Minibinder design against ribosomal protein S6 glutaminyl transferase

One loop arginine stands out at this site on ribosomal protein S6 glutaminyl transferase: the starting 65-residue minibinder meets it with both hydrophobic and acidic side chains.

Target sequence: MKRFLSLLGLLSLPVLATAEPTLYGRYETFRLPELGVSLPAKMDTGAWTASLSAKDIKTFERDGDQWVSFRLATEKADDTVFEHRLARISKIKSRSDEGDEDGEDDTPSSAQRPVIEMEVCVGDVSRTIEVNLTDRSHFRYPLLIGAKALRKLDAAVDPREKYVSGSPRC

Starting binder: QSKPDDASRLEIRRVRKNGESFFRFYAFDKDGNEVEVTEDEFDAYELQLGYGLDYELPVTEVIEQ

Modelled complex:
């Protein structure tokens, strides 16, 4: 065993591998391994919870646990039905509803979304995030990545860029 | 149609044809004339128009034969 007494222990200069945020574009490709798909996503700093386009969304109970079944409402989705453990139900207020706590009793069901915890992959980064389920087929992007997920990804978003992470590698 | 330097508005159309579906992208000049653009050109117009990360443009449905 060779001992370089590297009294050049001045090699103790900290590598400034600080935990800088990962920089993403306003659009990125995400893989959702549990669903076996990759989807284009909008990095939406104005949303809190990530959102996945789904249809035929039904909650149910199985062995004392809450579950949700759904199909993807994405471009070129097949008819696969997914079942996933339910994390919670979220209440999503519209912009006019979001400031209104005064007992607007109407339409909370259209603003309520099942939430699941789902593994996602962007670039080479894998995280479990909360994702709500709603029909997003009226919009271009089937997946939104909101601020809560961006924090889990340790992410910053450059709106001038897109798809800088390439294909998912997880 | 020449592509405008500045778009007055944008439109995405989902075209359904023979069981297939795809997007077409349009920019409109200040006079309201439409020009079909590529997805990359459309994305550049979005930045130019100042669309925020929190805004989503709804798609327009079109059925073709």
């Amino acid at each position: 065993m060779k001992r370089f007494l590297s009294l050049l222990g001045l090699l103790s200069l900290p590598v400034l591998a600080t935990a800088e945020p990962t920089l993403y574009g306003r659009y990125e490709t995400f893989r959702l391994p549990e669903l076996g798909v990759s989807l284009p996503a909008k990095m939406d700093t104005g949303a809190w919870t990530a959102s996945l386009s789904a249809k035929d969304i039904k909650t149910f109970e199985r062995d004392g646990d809450q579950w949700v079944s759904f199909r993807l409402a994405t471009e070129k989705a097949d008819d696969t039905v997914f079942e996933h453990r339910l994390a919670r139900i979220s209440k999503i207020k519209s912009r006019s509803d979001e400031g209104d706590e005064d007992g607007e009793d109407d339409t909370p069901s259209s603003a309520q979304r099942p939430v699941i915890e789902m593994e996602v992959c962007v670039g080479d980064v894998s995280r479990t995030i909360e994702v709500n389920l709603t029909d997003r087929s009226h919009f271009r992007y089937p997946l939104l990545i909101g601020a809560k997920a961006l924090r889990k990804l340790d992410a910053a978003v450059d709106p001038r860029e897109k798809y800088v992470s390439g294909s998912p590698r997880c | 149609q020449s592509k405008p330097d500045d778009a007055s508005r944008l439109e995405i159309r989902r075209v359904r044809k023979n069981g297939e579906s795809f997007f077409r992208f349009y920019a409109f000049d200040k006079d309201g004339n439409e020009v079909e653009v590529t997805e990359d050109e459309f994305d550049a117009y979005e930045l130019q128009l100042g669309y925020g990360l929190d805004y989503e443009l709804p798609v327009t449905e079109v059925i073709e034969q």

All structures and effects here are computed rather than measured, with each effect resting on how a structure prediction model scores the interface.

The arginine is the target's R140, contacted by I12 and F25 from the binder's strands and by E39 and E46 from its helix. The strands also reach target E75, and the helix reaches target R26 and K162. A binder loop, L53 to V59, runs past target K42, R136, H138 and F139. Each candidate is made from and compared with the baseline, the best design so far.

1. D43S, in the binder's helix, makes predicted binding much weaker. The aspartate forms salt bridges with target R140 and K162 and a backbone hydrogen bond to R26, whereas serine only grazes R26 and K162. Binder E46 also loses its bridge to R140. Serine probably offers too little of either charge or bulk for this position.

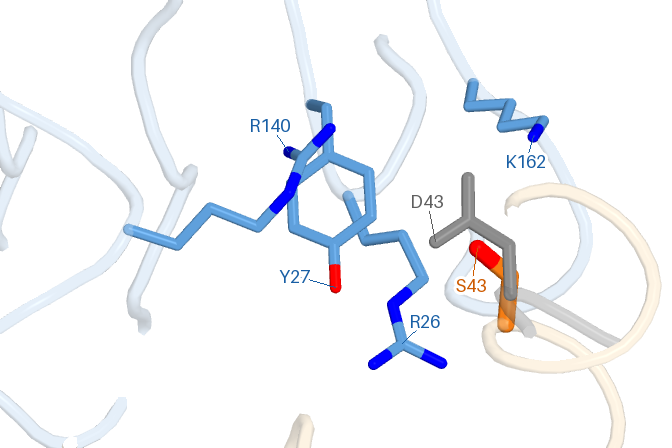
D43S, with the old side chain in gray, the new one in orange, and target R26, Y27, R140 and K162 in blue. The close-ups each come from a single predicted structure, whose polar contacts are dashed; the text counts only contacts that most of the models share.

2. D40S/F42K/P58H gives a large predicted loss. In the baseline, helix residue D40 pairs with target K162, F42 lies at the edge of target R140, and loop residue P58 rests against target F139. The variant cannot be placed reliably on the target, so no new contacts explain the loss.

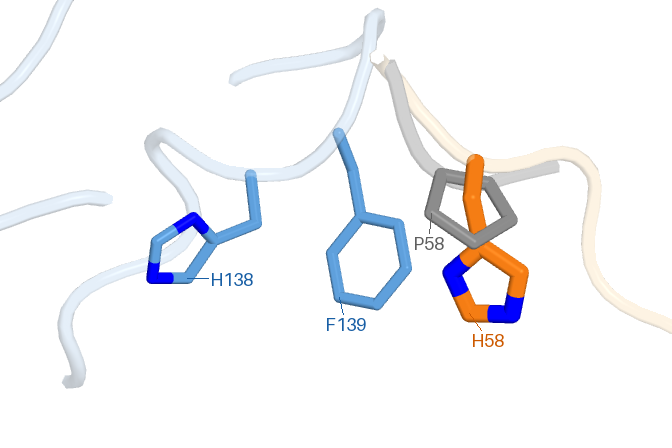
P58H near target H138 and F139, with the variant laid onto the baseline pose.

3. For R14S, in the first strand, the predicted effect is strongly negative. Arginine makes a salt bridge with target E75 and a hydrogen bond to the backbone of S137. Serine keeps no lasting contact, presumably because it is too short and uncharged. The binder's loop also loses packing against target T45 and F139.

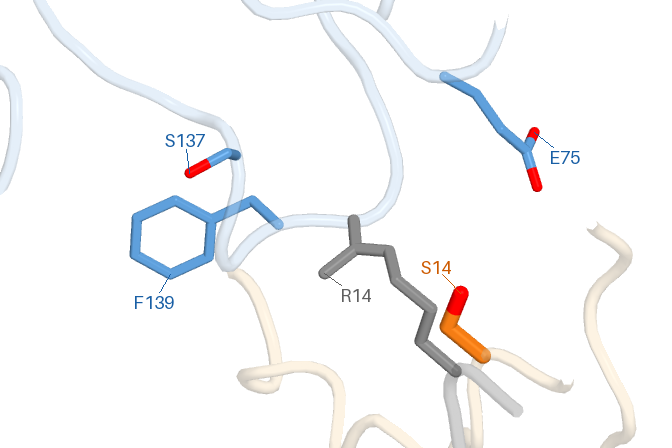
R14S with target E75, S137 and F139.

4. E39K, in the helix, is predicted to impair binding. Lysine still lies against target R140, but the glutamate's salt bridge gives way to two positive charges close together, which likely repel. Farther away, binder L53 loses its contacts with target R26, K42 and T45.

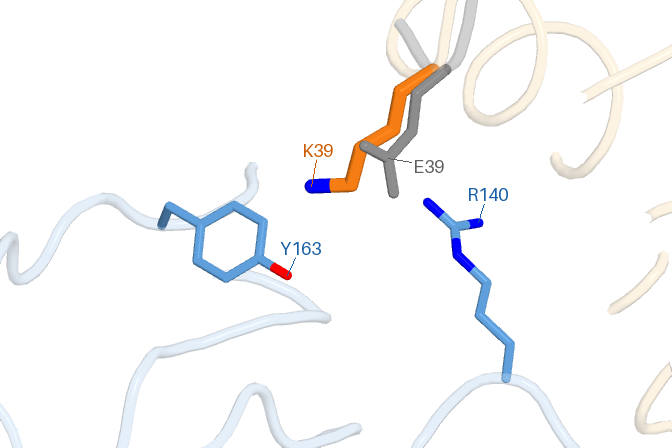
E39K beside target R140 and Y163.

5. F42W/D43W/E61T is far inferior by the score. On the helix, W43 trades the aspartate's salt bridges for packing against target Y27 and R160 to K162. Binder positions 42 and 61, marginal before, now make no stable contact, and binder F25 and E46 let go of target R140. The cost cannot be assigned to one substitution.

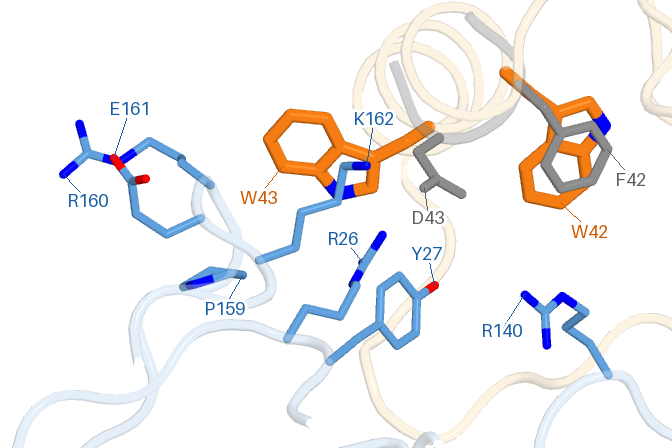
D43W and F42W with target R26, Y27, R140 and P159 to K162.

6. Predicted binding is much weaker with F23A/F42S/D43E. Alanine removes the second-strand ring that covers target E75, serine replaces a peripheral helix residue, and glutamate keeps the charge at position 43 on a longer arm. The model finds no trustworthy arrangement for the complex, leaving the cause open.

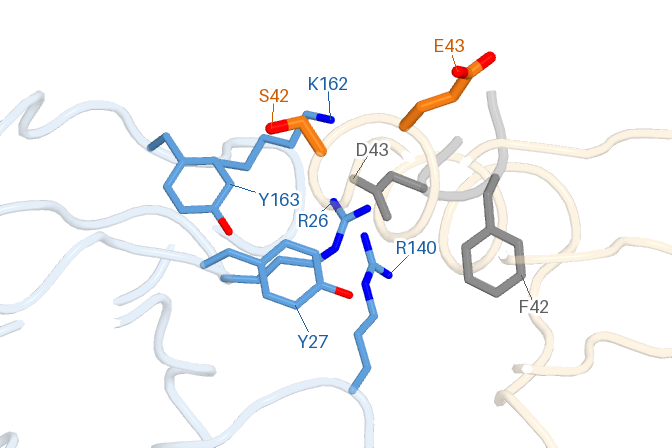
D43E and F42S superimposed on the baseline pose, near target R26, R140 and K162.

7. F42D/D43K/G52E brings a large predicted loss. Lysine replaces the acid that pairs with target R140 and K162, while acids replace two residues that only brush the target. Repulsion at binder position 43 is plausible, but the docking is too uncertain to show it.

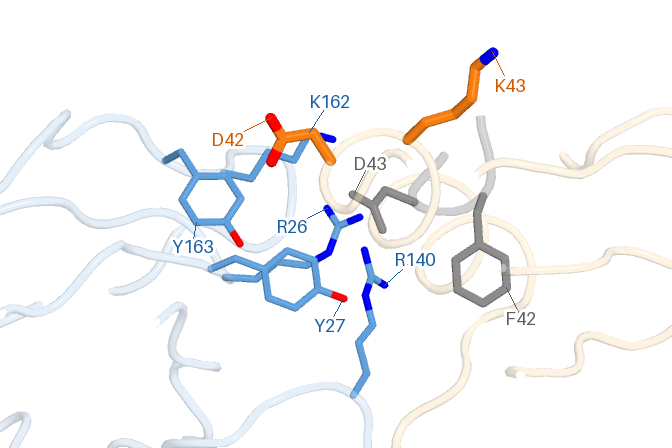
D43K and F42D laid onto the baseline pose, with target R26, R140 and K162.

8. F42L/D43F/E56W has a negative predicted effect. Binder F43 lies against target R26, Y27 and R160 to K162 without the former salt bridges, and L42 makes no persistent contact. In the loop, W56 stays on target F139 and reaches D97 and E98, but gives up the glutamate's bridge to R136 and contact with L144. The added aromatic surface apparently does not repay what is lost.

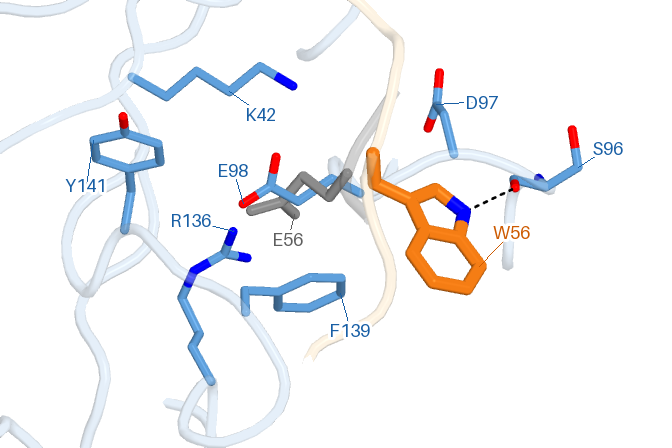
E56W among target K42, D97, E98, R136 and F139.

9. With E46I, in the helix, predicted binding is weaker. Glutamate bridges target R26 and R140 and hydrogen-bonds to Y27. Isoleucine can do neither and only skims R26, which suggests that this basic, polar patch is better served by a carboxylate.

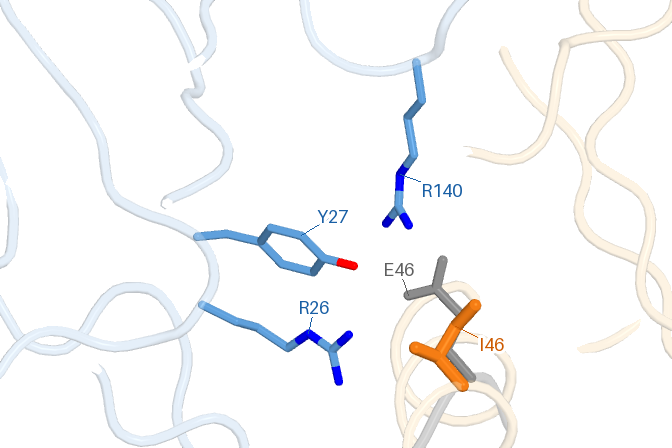
E46I with target R26, Y27 and R140.

10. E39S is inferior to the baseline by the score. The helix loses this residue's packing and salt bridge with target R140, and binder E46 loses its own bridge to that arginine. Since neutral serine and positive lysine both fall short, the glutamate seems to contribute more than an absence of repulsion.

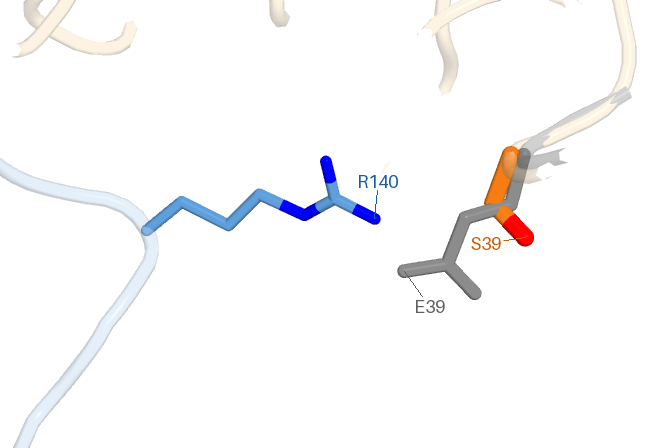
E39S next to target R140.

11. D43L/D54S/L57F yields a predicted gain and replaces the starting design as the baseline. Helix residue L43 packs against target R26 and K162 in place of the aspartate's polar contacts. In the loop, D54 merely rests on target G46, whereas S54 hydrogen-bonds to that backbone and to target D44; removing an acid near D44 may also help. Binder position 57 goes from a glancing contact with target F139 to a backbone-to-backbone hydrogen bond with R140. Elsewhere, binder L47 shifts from target R26 to R160, and binder F25 and E46 release R140. No substitution can be credited alone, but a charge at position 43 is evidently dispensable in this combination.

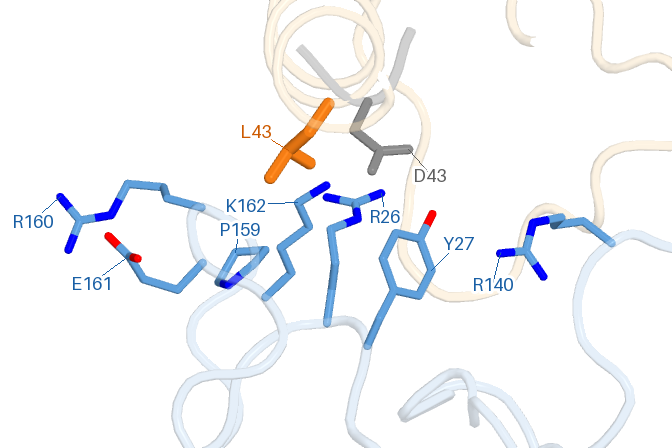
D43L with target R26, Y27, R140 and P159 to K162.

12. I12Y/L53I/V59T is predicted to impair binding severely. Strand residue Y12 still meets target R140. In the loop, I53 keeps target R26 and P159 but exchanges packing on T45 and V157 for K42 and D44, while T59 stays with target H138 and leaves R140. Binder R14 and S21 also lose their bonds to target E75, so part of the cost may be indirect.

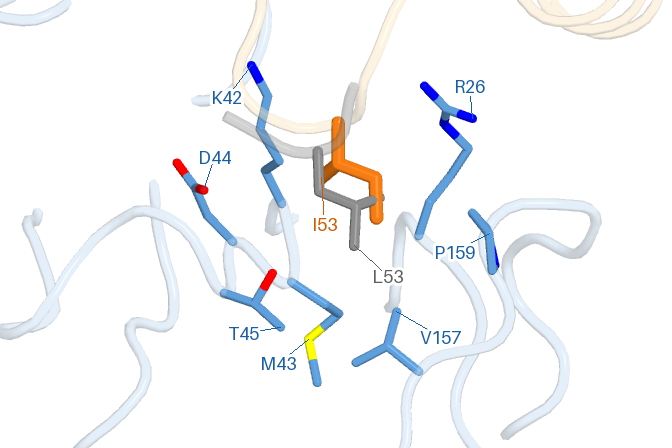
L53I among target R26, K42, D44, T45, V157 and P159.

13. The predicted effect of S21L/F23M/E46Q is strongly negative. On the second strand, L21 touches target E75 but cannot supply serine's hydrogen bond, and M23 retains target R140 while losing E75. On the helix, Q46 keeps neither the salt bridge to target R26 nor the hydrogen bond to Y27. The latter losses echo E46I, though the strand changes may matter too.

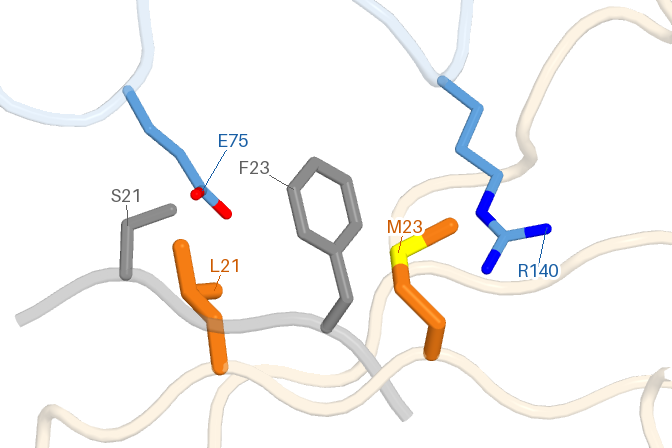
F23M and S21L with target E75 and R140.

14. E56D, in the loop, makes predicted binding stronger and is carried into the baseline. Aspartate preserves the salt bridge to target R136 and the packing against F139, and adds a bridge to target K42. The shorter side chain seems to hold its charge where both basic residues can use it, outweighing the loss of binder L53's backbone hydrogen bond to K42.

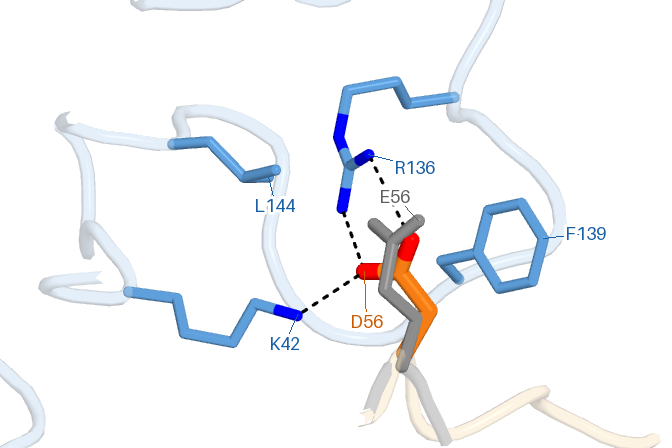
E56D with target K42, R136, F139 and L144.

15. By the score, F23E/Y51D/G52A is far inferior. In the baseline, F23 lies against target E75 and R140, while in the loop Y51 makes a backbone hydrogen bond to target R26 and G52 scarcely reaches it. An acid at position 23 might be repelled by E75, but the variant has no dependable modelled placement to support this.

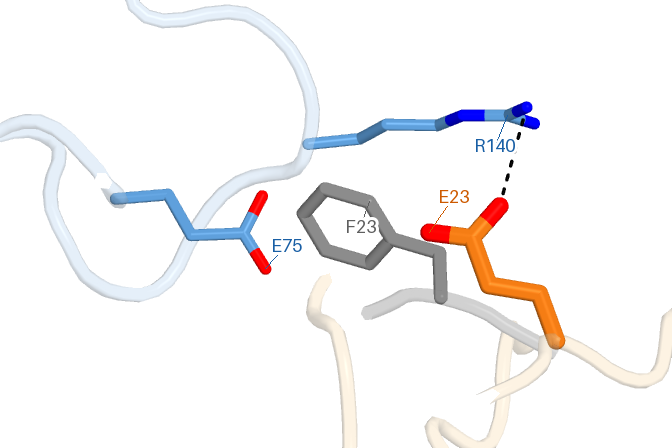
F23E with target E75 and R140.

16. A large predicted loss follows from L53P/S54N/V62E. Leucine fits among target R26, T45, V157 and P159, of which proline keeps only P159. Binder N54 retains a backbone hydrogen bond to target K42 but loses serine's bond to D44. Position 62, in the fourth strand, has no regular target contact in either form, so the loop substitutions are the likelier cause.

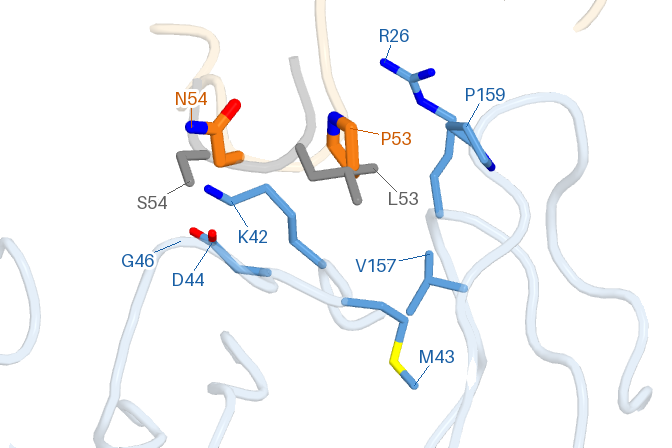
L53P and S54N with target R26, K42, D44, V157 and P159.

17. R14H leaves predicted binding much weaker. Histidine hardly reaches target E75, and both the salt bridge and the hydrogen bond to the S137 backbone disappear. Binder L43 also comes off target R26. Together with R14S, this suggests that the position depends on arginine's length and positive charge.

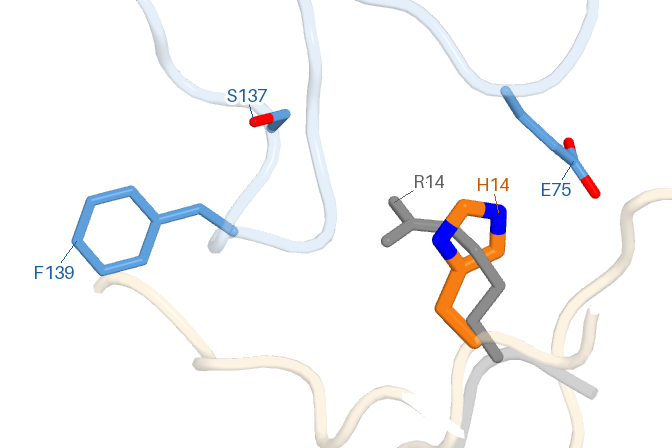
R14H with target E75, S137 and F139.

The best design overall carries D43L/D54S/E56D/L57F. It is superior to the start by the score, and its interface is predicted with confidence.

Final binder: QSKPDDASRLEIRRVRKNGESFFRFYAFDKDGNEVEVTEDEFLAYELQLGYGLSYDFPVTEVIEQ

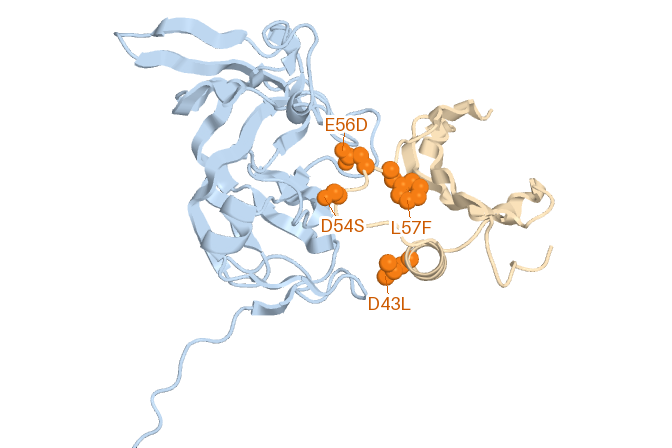
The final complex, with the target in pale blue, the binder in pale orange and the side chains that differ from the start as orange spheres.

Against this largely basic site, the predictions favor well-placed acids: binder E39 against target R140, E46 against target R26 and Y27, and aspartate over glutamate at position 56, between target K42 and R136. The acidic target residue E75 calls for binder R14, with serine and histidine both far behind. Each of these preferences rests on single substitutions.

Evidence from combined substitutions is less specific. It favors leucine at binder position 43 against target R26 and K162, leucine at 53 against the patch around target V157 and P159, and a small hydroxyl side chain at 54 beside target D44. The favored design also has binder S21 and F23 at target E75, hydrophobic I12, F23 and V59 around target R140, and backbone pairing from binder F57 and V59 to target R140 and H138.

The predictions disfavor shortening binder R14, removing the acid at 39 or 46, and placing serine at 43. Combinations with an aromatic residue at 43, a replacement for F23, or isoleucine or proline at 53 also score poorly, although the share of each substitution is unknown.